# Changing an antibody Fv against the spore protein Tlp

The antibody covers a helical surface on Tlp, a small, acid-soluble spore protein from Eubacteriales. Acidic side chains run along this face, interspersed with a tyrosine, a methionine and small nonpolar residues, and an arginine from later in the chain lies alongside.

Target sequence: MDNNSGTIKEMHEEEGREKIKKLQKKIDTTKYNMEVSSEILAETPSDTQKVKLIEKNKRRRHGIAGLEKEIRDMEEALEK

Starting Fv: VH: EVQLVESGGGLVQPGGSLRLSCAASGFDFGSYSIHWVRQAPGKGLEWVASITPSFGFTYYADSVKGRFTISADTSKNTAYLQMNSLRAEDTAVYYCARLTRDPDDPLTRTLEYWGQGTLVTVSS VL: DIQMTQSPSSLSASVGDRVTITCRASQSTDYGVAWYQQKPGKAPKLLIYSDTTLQSGVPSRFSGSRSGTDFTLTISSLQPEDFATYYCQQFDPFRSLATFGQGTKVEIK

Computed backbone of the complex, before any changes:
């Protein structure tokens, strides 16, 4: 009984850590894409492209904030 | 032409604080990440911290996390490194550098532009 | 975390010699390696990026290569102005993690 309970708890903790890694990778990739877009913004003469990249990076920033909250919630759950 | 100029180095006692500045010109300051790299006397290069000024994304080496804070003021085209709880091992020349992407290799980033450095000495 | 192990730590060579400096990455990645030259009292100068591409203004005697996790910088005919310390560097663009090799000091006899 206790061995099964301990093993199940270890599996849930590992699943939580794996999910956090995946969310962090999403955040890292999104930040990378924002940085590339920002560099293109700085180099492009096109006002239309500038507006599109600014709006896309605004949406990416909001997405990152949501993912960061999700990670904090999961980290707090793992500490219990 | 791209220029980076560090300032604010000096002599400080252990446990003290110092703020370094990196004044940038010749490029869109908000669009490129700015990196601090330090070099202890007679030693190699060690990356310290970075910021992308438009977004405020910051990263720190483990050796300085919790003690150093990087920031930027886009109205002044200047990045800052606030160094608190300084230790003897923080003694180094501190360079600021701008990261540049290789347009032909999307994963490659380099520190193409460097300042001339500012010396920080942490000594009793 | 990627570690860059650079060798040798120092070397002495004569003008005209071929010099090879090696870096080994602890993990295989698709990230390009950069090479920097640093002379005493000066900031590092970018020589090579993306493993093999010469920075503008760098003499053609400098070249870079990759084989798996091994990266090399070669100076085909050493000149007196090549006295310097050389660093390899890899950058993880997703984690903003820059890693330098320990450096190779090249001394000219």
């Amino acid at each position: 009984m206790d061995n099964n309970s301990g093993t199940i708890k270890e599996m849930h903790e590992e699943e939580g850590r794996e999910k956090i890694k995946k969310l962090q990778k999403k955040i890292d990739t999104t930040k990378y894409n924002m940085e590339v877009s920002s560099e293109i913004l700085a180099e492009t003469p096109s006002d239309t492209q500038k507006v599109k990249l600014i709006e896309k990076n605004k949406r990416r920033r909001h997405g990152i904030a949501g993912l960061e909250k999700e990670i904090r919630d999961m980290e707090e759950a793992l500490e219990k | 032409e791209v220029q980076l100029v560090e300032s604010g180095g000096g002599l400080v006692q252990p446990g003290g604080s110092l703020r370094l500045s990196c004044a940038a010109s010749g490029f869109d300051f908000g669009s490129y990440s700015i990196h601090w790299v330090r070099q202890a006397p007679g030693k190699g290069l060690e990356w310290v911290a970075s910021i992308t000024p438009s977004f405020g994304f910051t990263y720190y080496a483990d050796s300085v996390k919790g003690r150093f804070t990087i920031s930027a003021d886009t109205s002044k085209n200047t990045a800052y490194l606030q160094m608190n709880s300084l230790r003897a091992e923080d003694t180094a020349v501190y360079y600021c550098a701008r990261l540049t992407r290789d347009p032909d290799d999307p994963l490659t980033r380099t520190l193409e532009y460097w300042g001339q450095g500012t010396l920080v000495t942490v000594s009793s | 975390d990627i570690q860059m192990t650079q060798s040798p730590s120092s070397l002495s060579a004569s003008v005209g010699d071929r010099v090879t400096i090696t870096c080994r990455a602890s993990q295989s990645t698709d990230y390009g390696v950069a090479w920097y030259q640093q002379k005493p009292g000066k900031a590092p100068k970018l020589l090579i990026y993306s493993d093999t591409t010469l920075q503008s203004g760098v003499p053609s005697r400098f070249s870079g290569s990759r084989s798996g996790t091994d990266f090399t910088l070669t100076i085909s005919s050493l000149q007196p102005e090549d006295f310097a310390t050389y660093y390899c560097q890899q950058f993880d663009p997703f984690r903003s993690l820059a890693t330098f090799g320990q450096g190779t000091k090249v001394e000219i006899k």

All structures here, and every rise or fall in binding, come from computation and have not been checked by experiment. Numbering is sequential along each chain.

At the start, light CDR3 covers target D28, T29 and Y32, and heavy CDR2 lies over target K31, M34, E35 and S38. Heavy CDR1 reaches target A42 and E43, while heavy CDR3 brings arginines to target E39.

## Light P93I

Light P93I, in CDR3, is expected to reduce affinity sharply. The proline rests against target Y32, whereas the isoleucine variant cannot be placed reliably on the target. A β-branched side chain may fit this loop poorly.

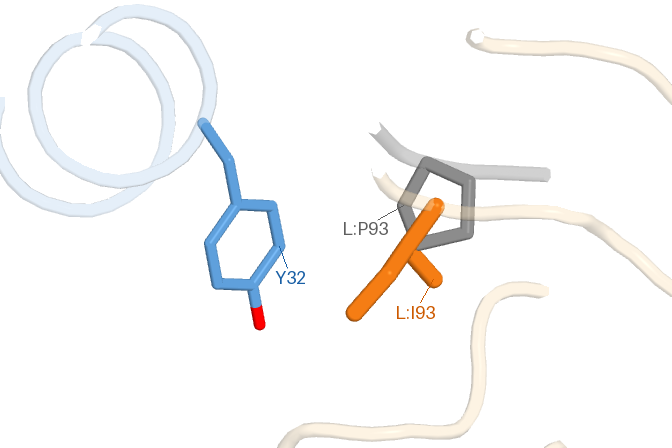
Light P93I beside target Y32, with the old side chain gray, the new one orange and target residues blue. Dashes in these pictures mark polar contacts in a single prediction; the text follows the consensus of the predictions, so the two can differ.

## Heavy S31N

With heavy S31N in CDR1, predicted binding is essentially unchanged. Asparagine keeps serine's hydrogen bonds to target S38 and adds packing against target S38 and A42, to no evident benefit. The starting design remains the running best.

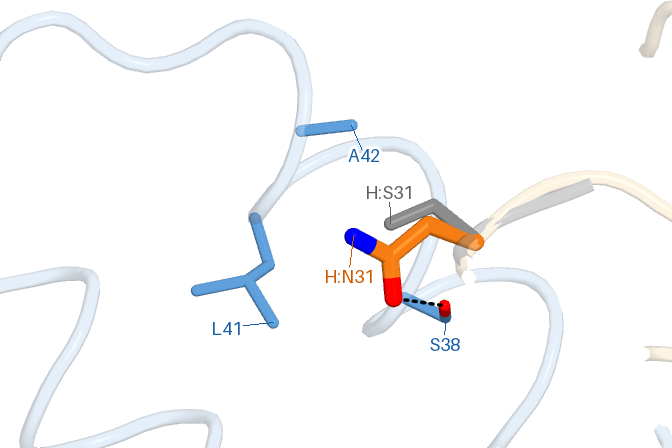
Heavy S31N with target S38, L41 and A42.

## Light R95Y

Light R95Y brings a large predicted loss. This CDR3 arginine only grazes target D28, yet the tyrosine variant has no dependable binding mode. Positive charge near an acidic surface may matter, though so slight a contact does not explain the result.

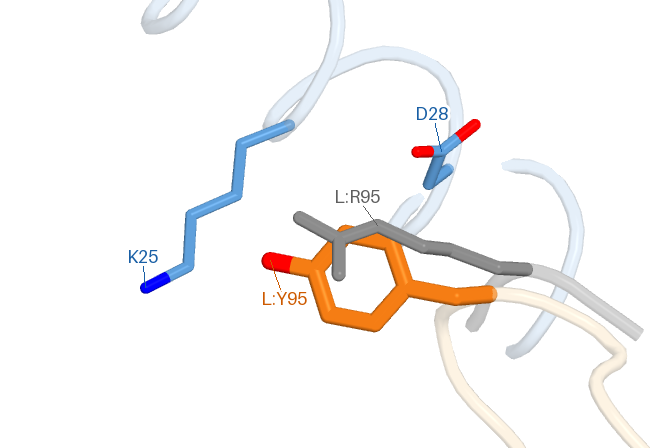
Light R95Y with target K25 and D28.

## Heavy S31N, heavy D104N and light P93K

Combining heavy S31N and D104N with light P93K improves predicted binding. Heavy N31 packs against target S38 and A42, heavy position 104 in CDR3 has no steady contact before or after, and light K93 gives up proline's contact with target Y32.

Heavy CDR3 also changes partners: heavy R101 trades a salt bridge with target E43 for one with E35 and gains packing against target Y32, while heavy R109 loses its bridge to target E39. A more positive Fv plausibly suits this acidic face, but no single change can be credited. All three carry forward into the new running best.

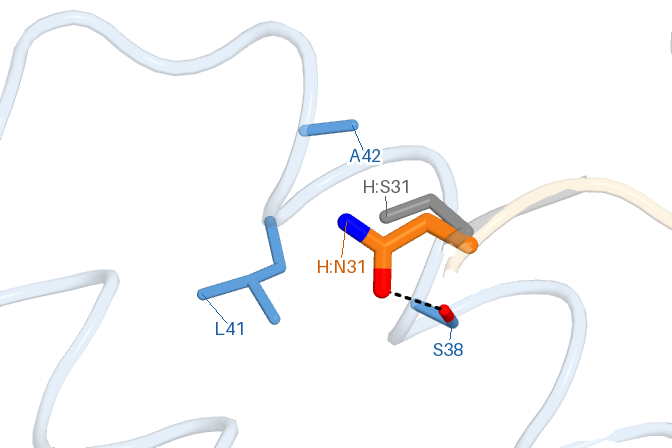
Heavy S31N in the combined variant, with target S38, L41 and A42.

## Heavy R101L

Predicted binding falls steeply with heavy R101L. Leucine still lies against target V36 and E39, but it cannot form this CDR3 arginine's salt bridges to target E35 and E39, and packing against target Y32 disappears. Nonpolar contact alone seems insufficient among these carboxylates.

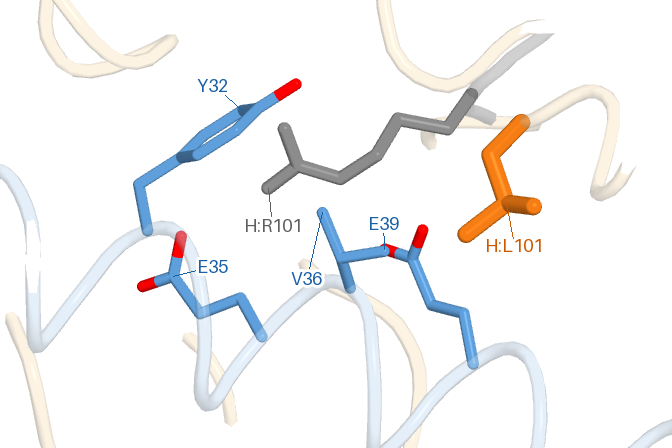
Heavy R101L with target Y32, E35, V36 and E39.

## Heavy G30I

Heavy G30I, in CDR1, is expected to reduce affinity greatly. Glycine just brushes target S38, and with isoleucine no convincing complex emerges. The loop may need glycine's small size or backbone freedom.

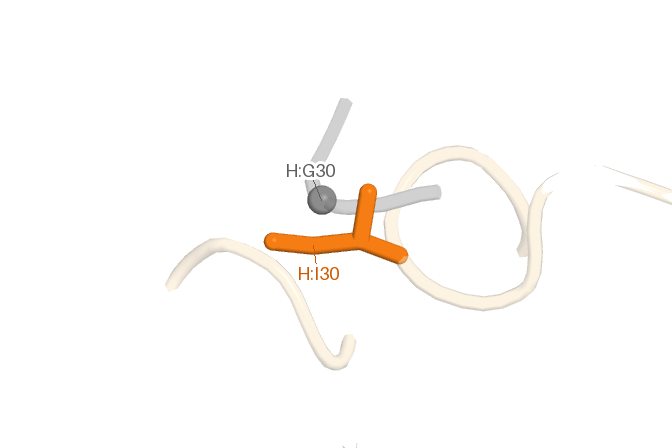
Heavy G30I, with no target residue close enough to be drawn.

## Heavy D28Y, Y32K and F57K

Together, heavy D28Y, Y32K and F57K give a large predicted loss. In the running best, heavy D28 and Y32 in CDR1 meet target A42, and that tyrosine also lies against target E39 and hydrogen-bonds to E43. Heavy F57 in CDR2 covers target K31 and M34. The variant's placement is uncertain, and the effects of its changes cannot be separated.

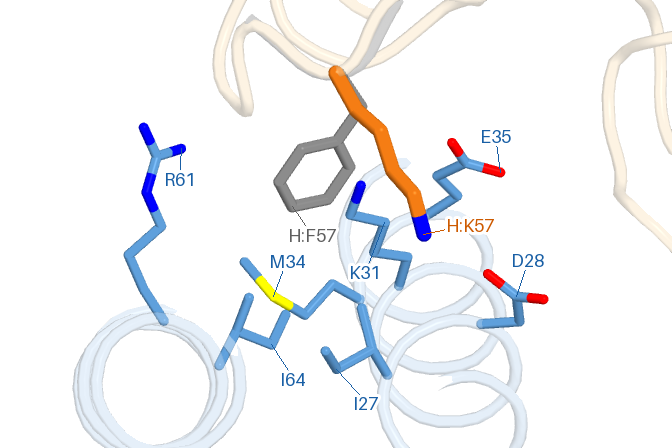
Heavy F57K, with the variant laid onto the earlier design's pose, near target residues including K31, M34 and E35.

## Heavy Y32F, heavy F57H and light S96A

For heavy Y32F and F57H with light S96A, predicted binding is much reduced. Heavy Y32 loses the hydroxyl suited to bonding target E43, light S96 in CDR3 loses its hydroxyl near target E35, and a more polar ring replaces the phenylalanine over target M34. Any of these could contribute, but there is no trustworthy pose to inspect.

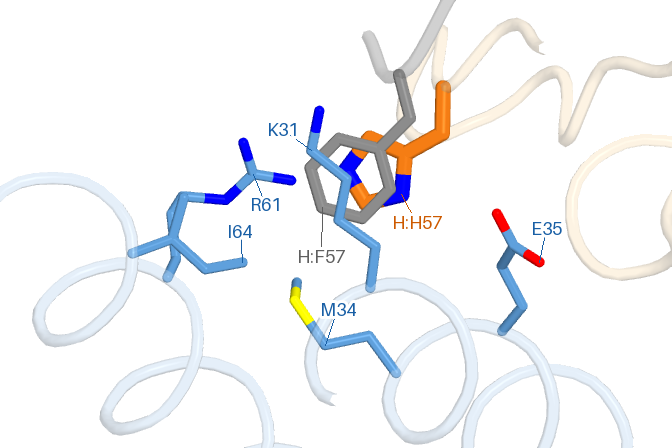
Heavy F57H with target K31, M34, E35, R61 and I64.

## Heavy G30Q and Y59V

Pairing heavy G30Q with Y59V produces a large predicted loss. Heavy G30 and Y59, the latter in CDR2, only skim target S38 and K31 respectively, and the variant has no well-defined placement. This fits a need for glycine, although the valine could equally be responsible.

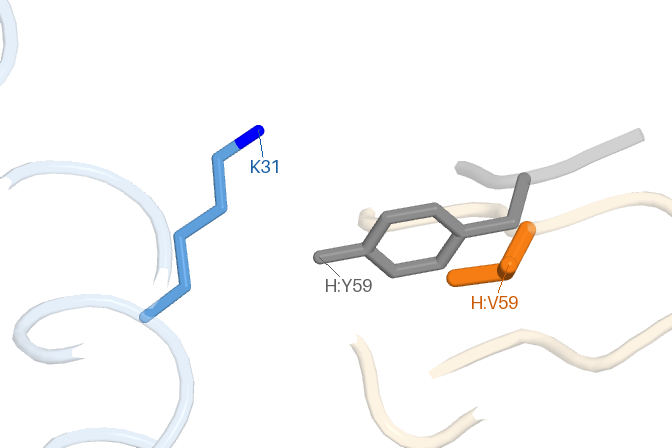
Heavy Y59V with target K31.

## Light F94Y

Light F94Y is expected to enhance affinity and joins the running best. Either ring at this CDR3 position sits against target D28, T29 and Y32, so the contacts do not explain the gain. Perhaps the hydroxyl suits the polar surroundings while the ring preserves the packing.

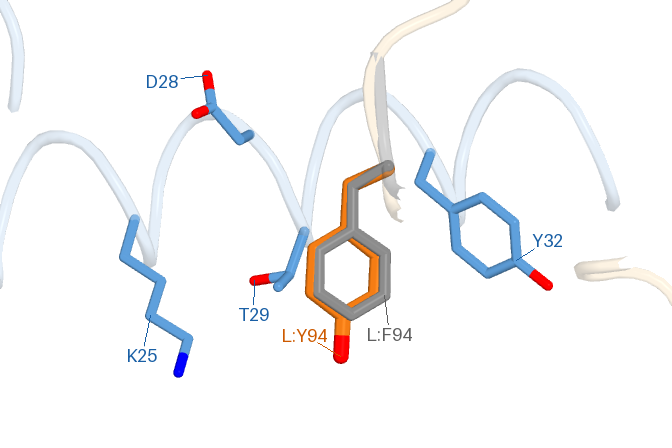
Light F94Y with target K25, D28, T29 and Y32.

## Light Y94M

Light Y94M strongly reduces predicted binding. Where tyrosine spans target D28, T29 and Y32, methionine scarcely reaches D28. Heavy L107 also lets go of target Y32, although heavy P106 and R109 pick up contacts there. A flat ring appears to support this end of the interface better than a flexible chain.

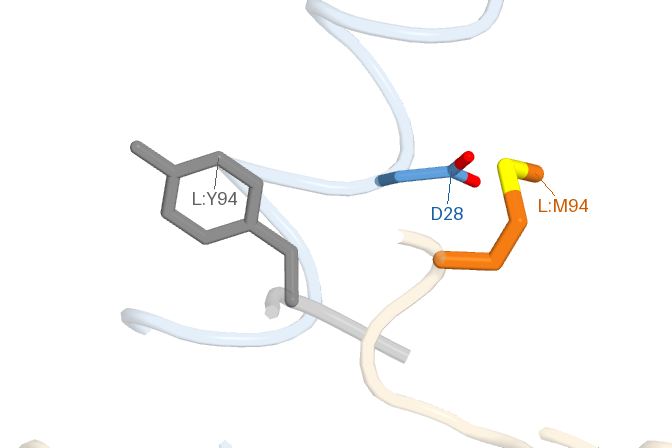
Light Y94M near target D28, with the old binder laid onto the new pose.

## Heavy N31A and F55L

Heavy N31A with F55L yields a predicted gain, and both enter the running best. Heavy A31 keeps the backbone hydrogen bond to target S38 while shedding asparagine's other contacts. In CDR2, heavy L55 retains packing against target M34 and a backbone hydrogen bond to target R61, but leans on target E35 in place of S38.

Leucine may fit the helix more comfortably, though neither change is isolated. The predicted gain comes despite the loss of the salt bridge between heavy R101 and target E35.

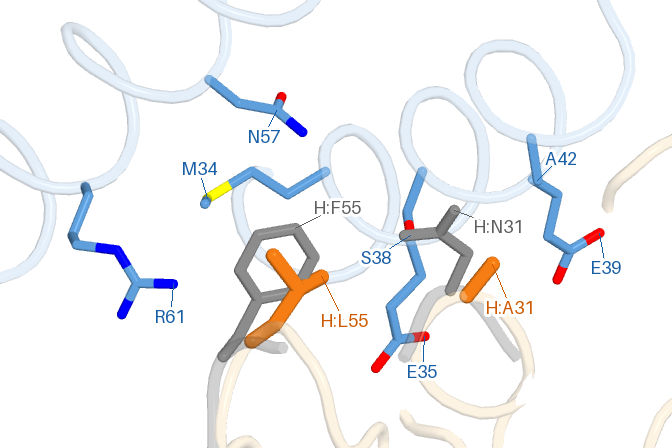
Heavy F55L and N31A with target residues including M34, E35, S38, A42 and R61.

## Heavy F57A and L107E

Heavy F57A plus L107E is expected to reduce affinity severely. Alanine removes the ring covering target K31, M34 and E35, and glutamate replaces a CDR3 leucine that lies against target Y32. Lost packing and charge repulsion are both plausible causes, but the modelled complex is too uncertain to show new contacts.

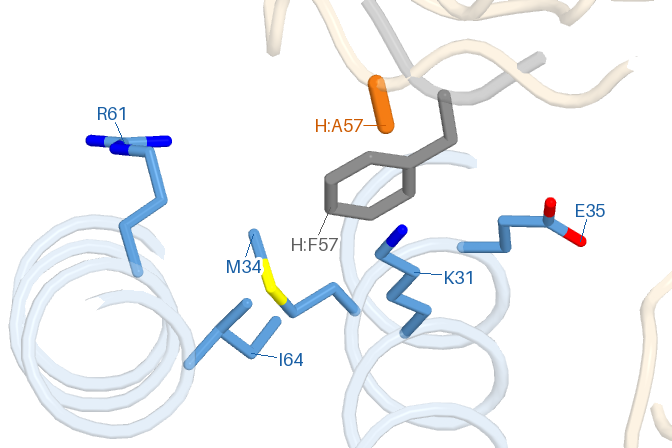
Heavy F57A with target K31, M34, E35, R61 and I64.

## Heavy Y32A and light R95Q

With heavy Y32A and light R95Q, predicted binding drops far below the running best. Alanine loses tyrosine's packing against target E39 and its hydrogen bond to E43, while glutamine fails to hold arginine's contact with target D28. Both ends of the interface lose contacts, and new packing by heavy A31 and S33 apparently does not compensate.

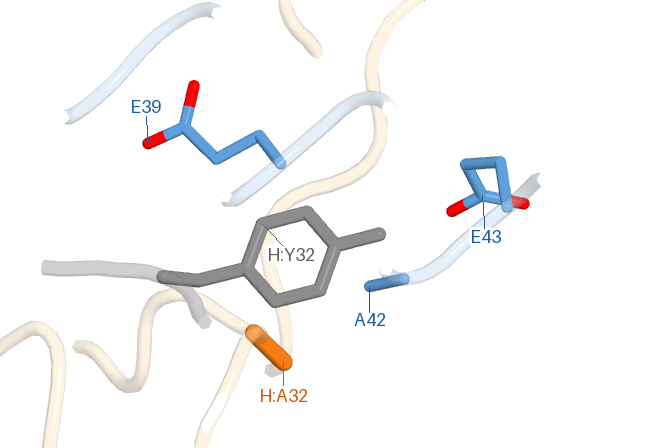
Heavy Y32A with target E39, A42 and E43.

## Heavy D28A

Heavy D28A reduces predicted binding. Aspartate rests on target A42, which alanine hardly reaches, and a new hydrogen bond from heavy S54 to target S38 does not offset the change. Removing negative charge from the Fv is therefore not always favored.

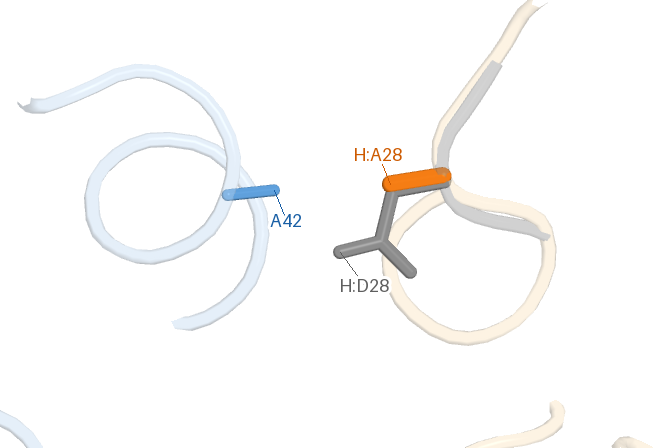
Heavy D28A with target A42.

## Heavy L55M, heavy P106I and light Y94F

Heavy L55M and P106I with light Y94F amount to a predicted loss. Heavy M55 keeps target M34 but exchanges E35 for S38. Heavy I106 in CDR3 gains a backbone hydrogen bond to target Y32 and packing against V36, both of which proline only brushes. Light F94 loses target T29. Undoing the favorable light F94Y probably contributes, but the heavy changes may too.

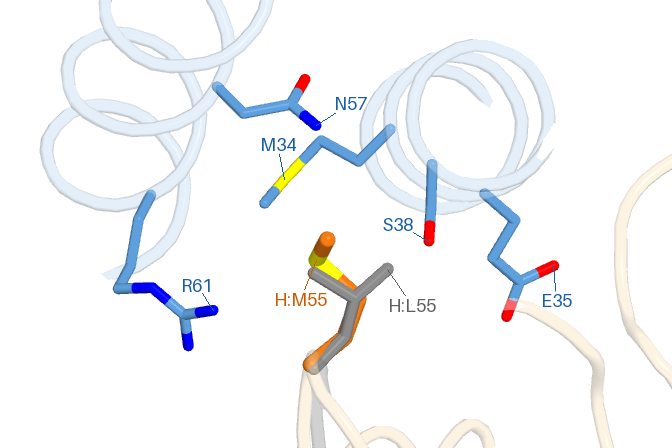
Heavy L55M with target M34, E35, S38, N57 and R61.

## The resulting design

The overall best is the variant that introduces heavy N31A and F55L. Relative to the start, it carries heavy S31A, F55L and D104N, and light P93K and F94Y. Its predicted binding is greatly improved, and its interface is modelled with confidence.

Final Fv: VH: EVQLVESGGGLVQPGGSLRLSCAASGFDFGAYSIHWVRQAPGKGLEWVASITPSLGFTYYADSVKGRFTISADTSKNTAYLQMNSLRAEDTAVYYCARLTRDPNDPLTRTLEYWGQGTLVTVSS VL: DIQMTQSPSSLSASVGDRVTITCRASQSTDYGVAWYQQKPGKAPKLLIYSDTTLQSGVPSRFSGSRSGTDFTLTISSLQPEDFATYYCQQFDKYRSLATFGQGTKVEIK

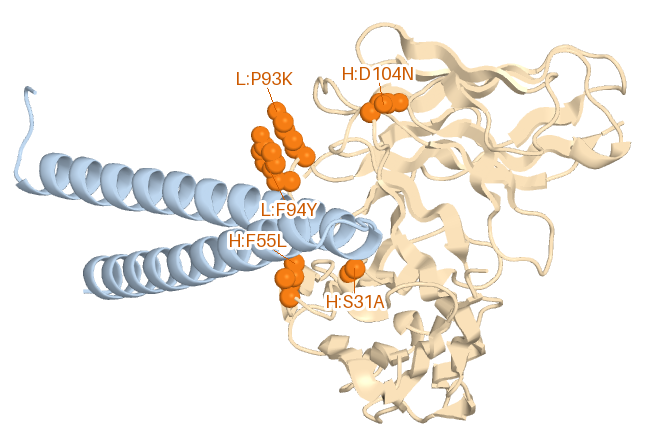
The whole final complex, with the target pale blue, the binder pale orange and side chains that differ from the start as orange spheres.

## What this target wants

The predictions favor an aromatic ring at light 94, preferably tyrosine, over target D28, T29 and Y32, and an arginine at heavy 101 to pair with target E39. Single changes also support keeping light R95, heavy G30 and heavy D28, modest as their contacts look.

Evidence from combined changes is less direct. It favors nonpolar heavy L55 and F57 over target M34, heavy L107 against target Y32, and hydroxyl-bearing heavy Y32 and light S96 for target E43 and E35 respectively. At heavy 31, alanine suffices to keep the backbone bond to target S38.

The predictions argue against bulk at heavy 30, isoleucine at light 93, stripping the rings from heavy 32, heavy 57 or light 94, and neutral replacements for heavy R101 or light R95.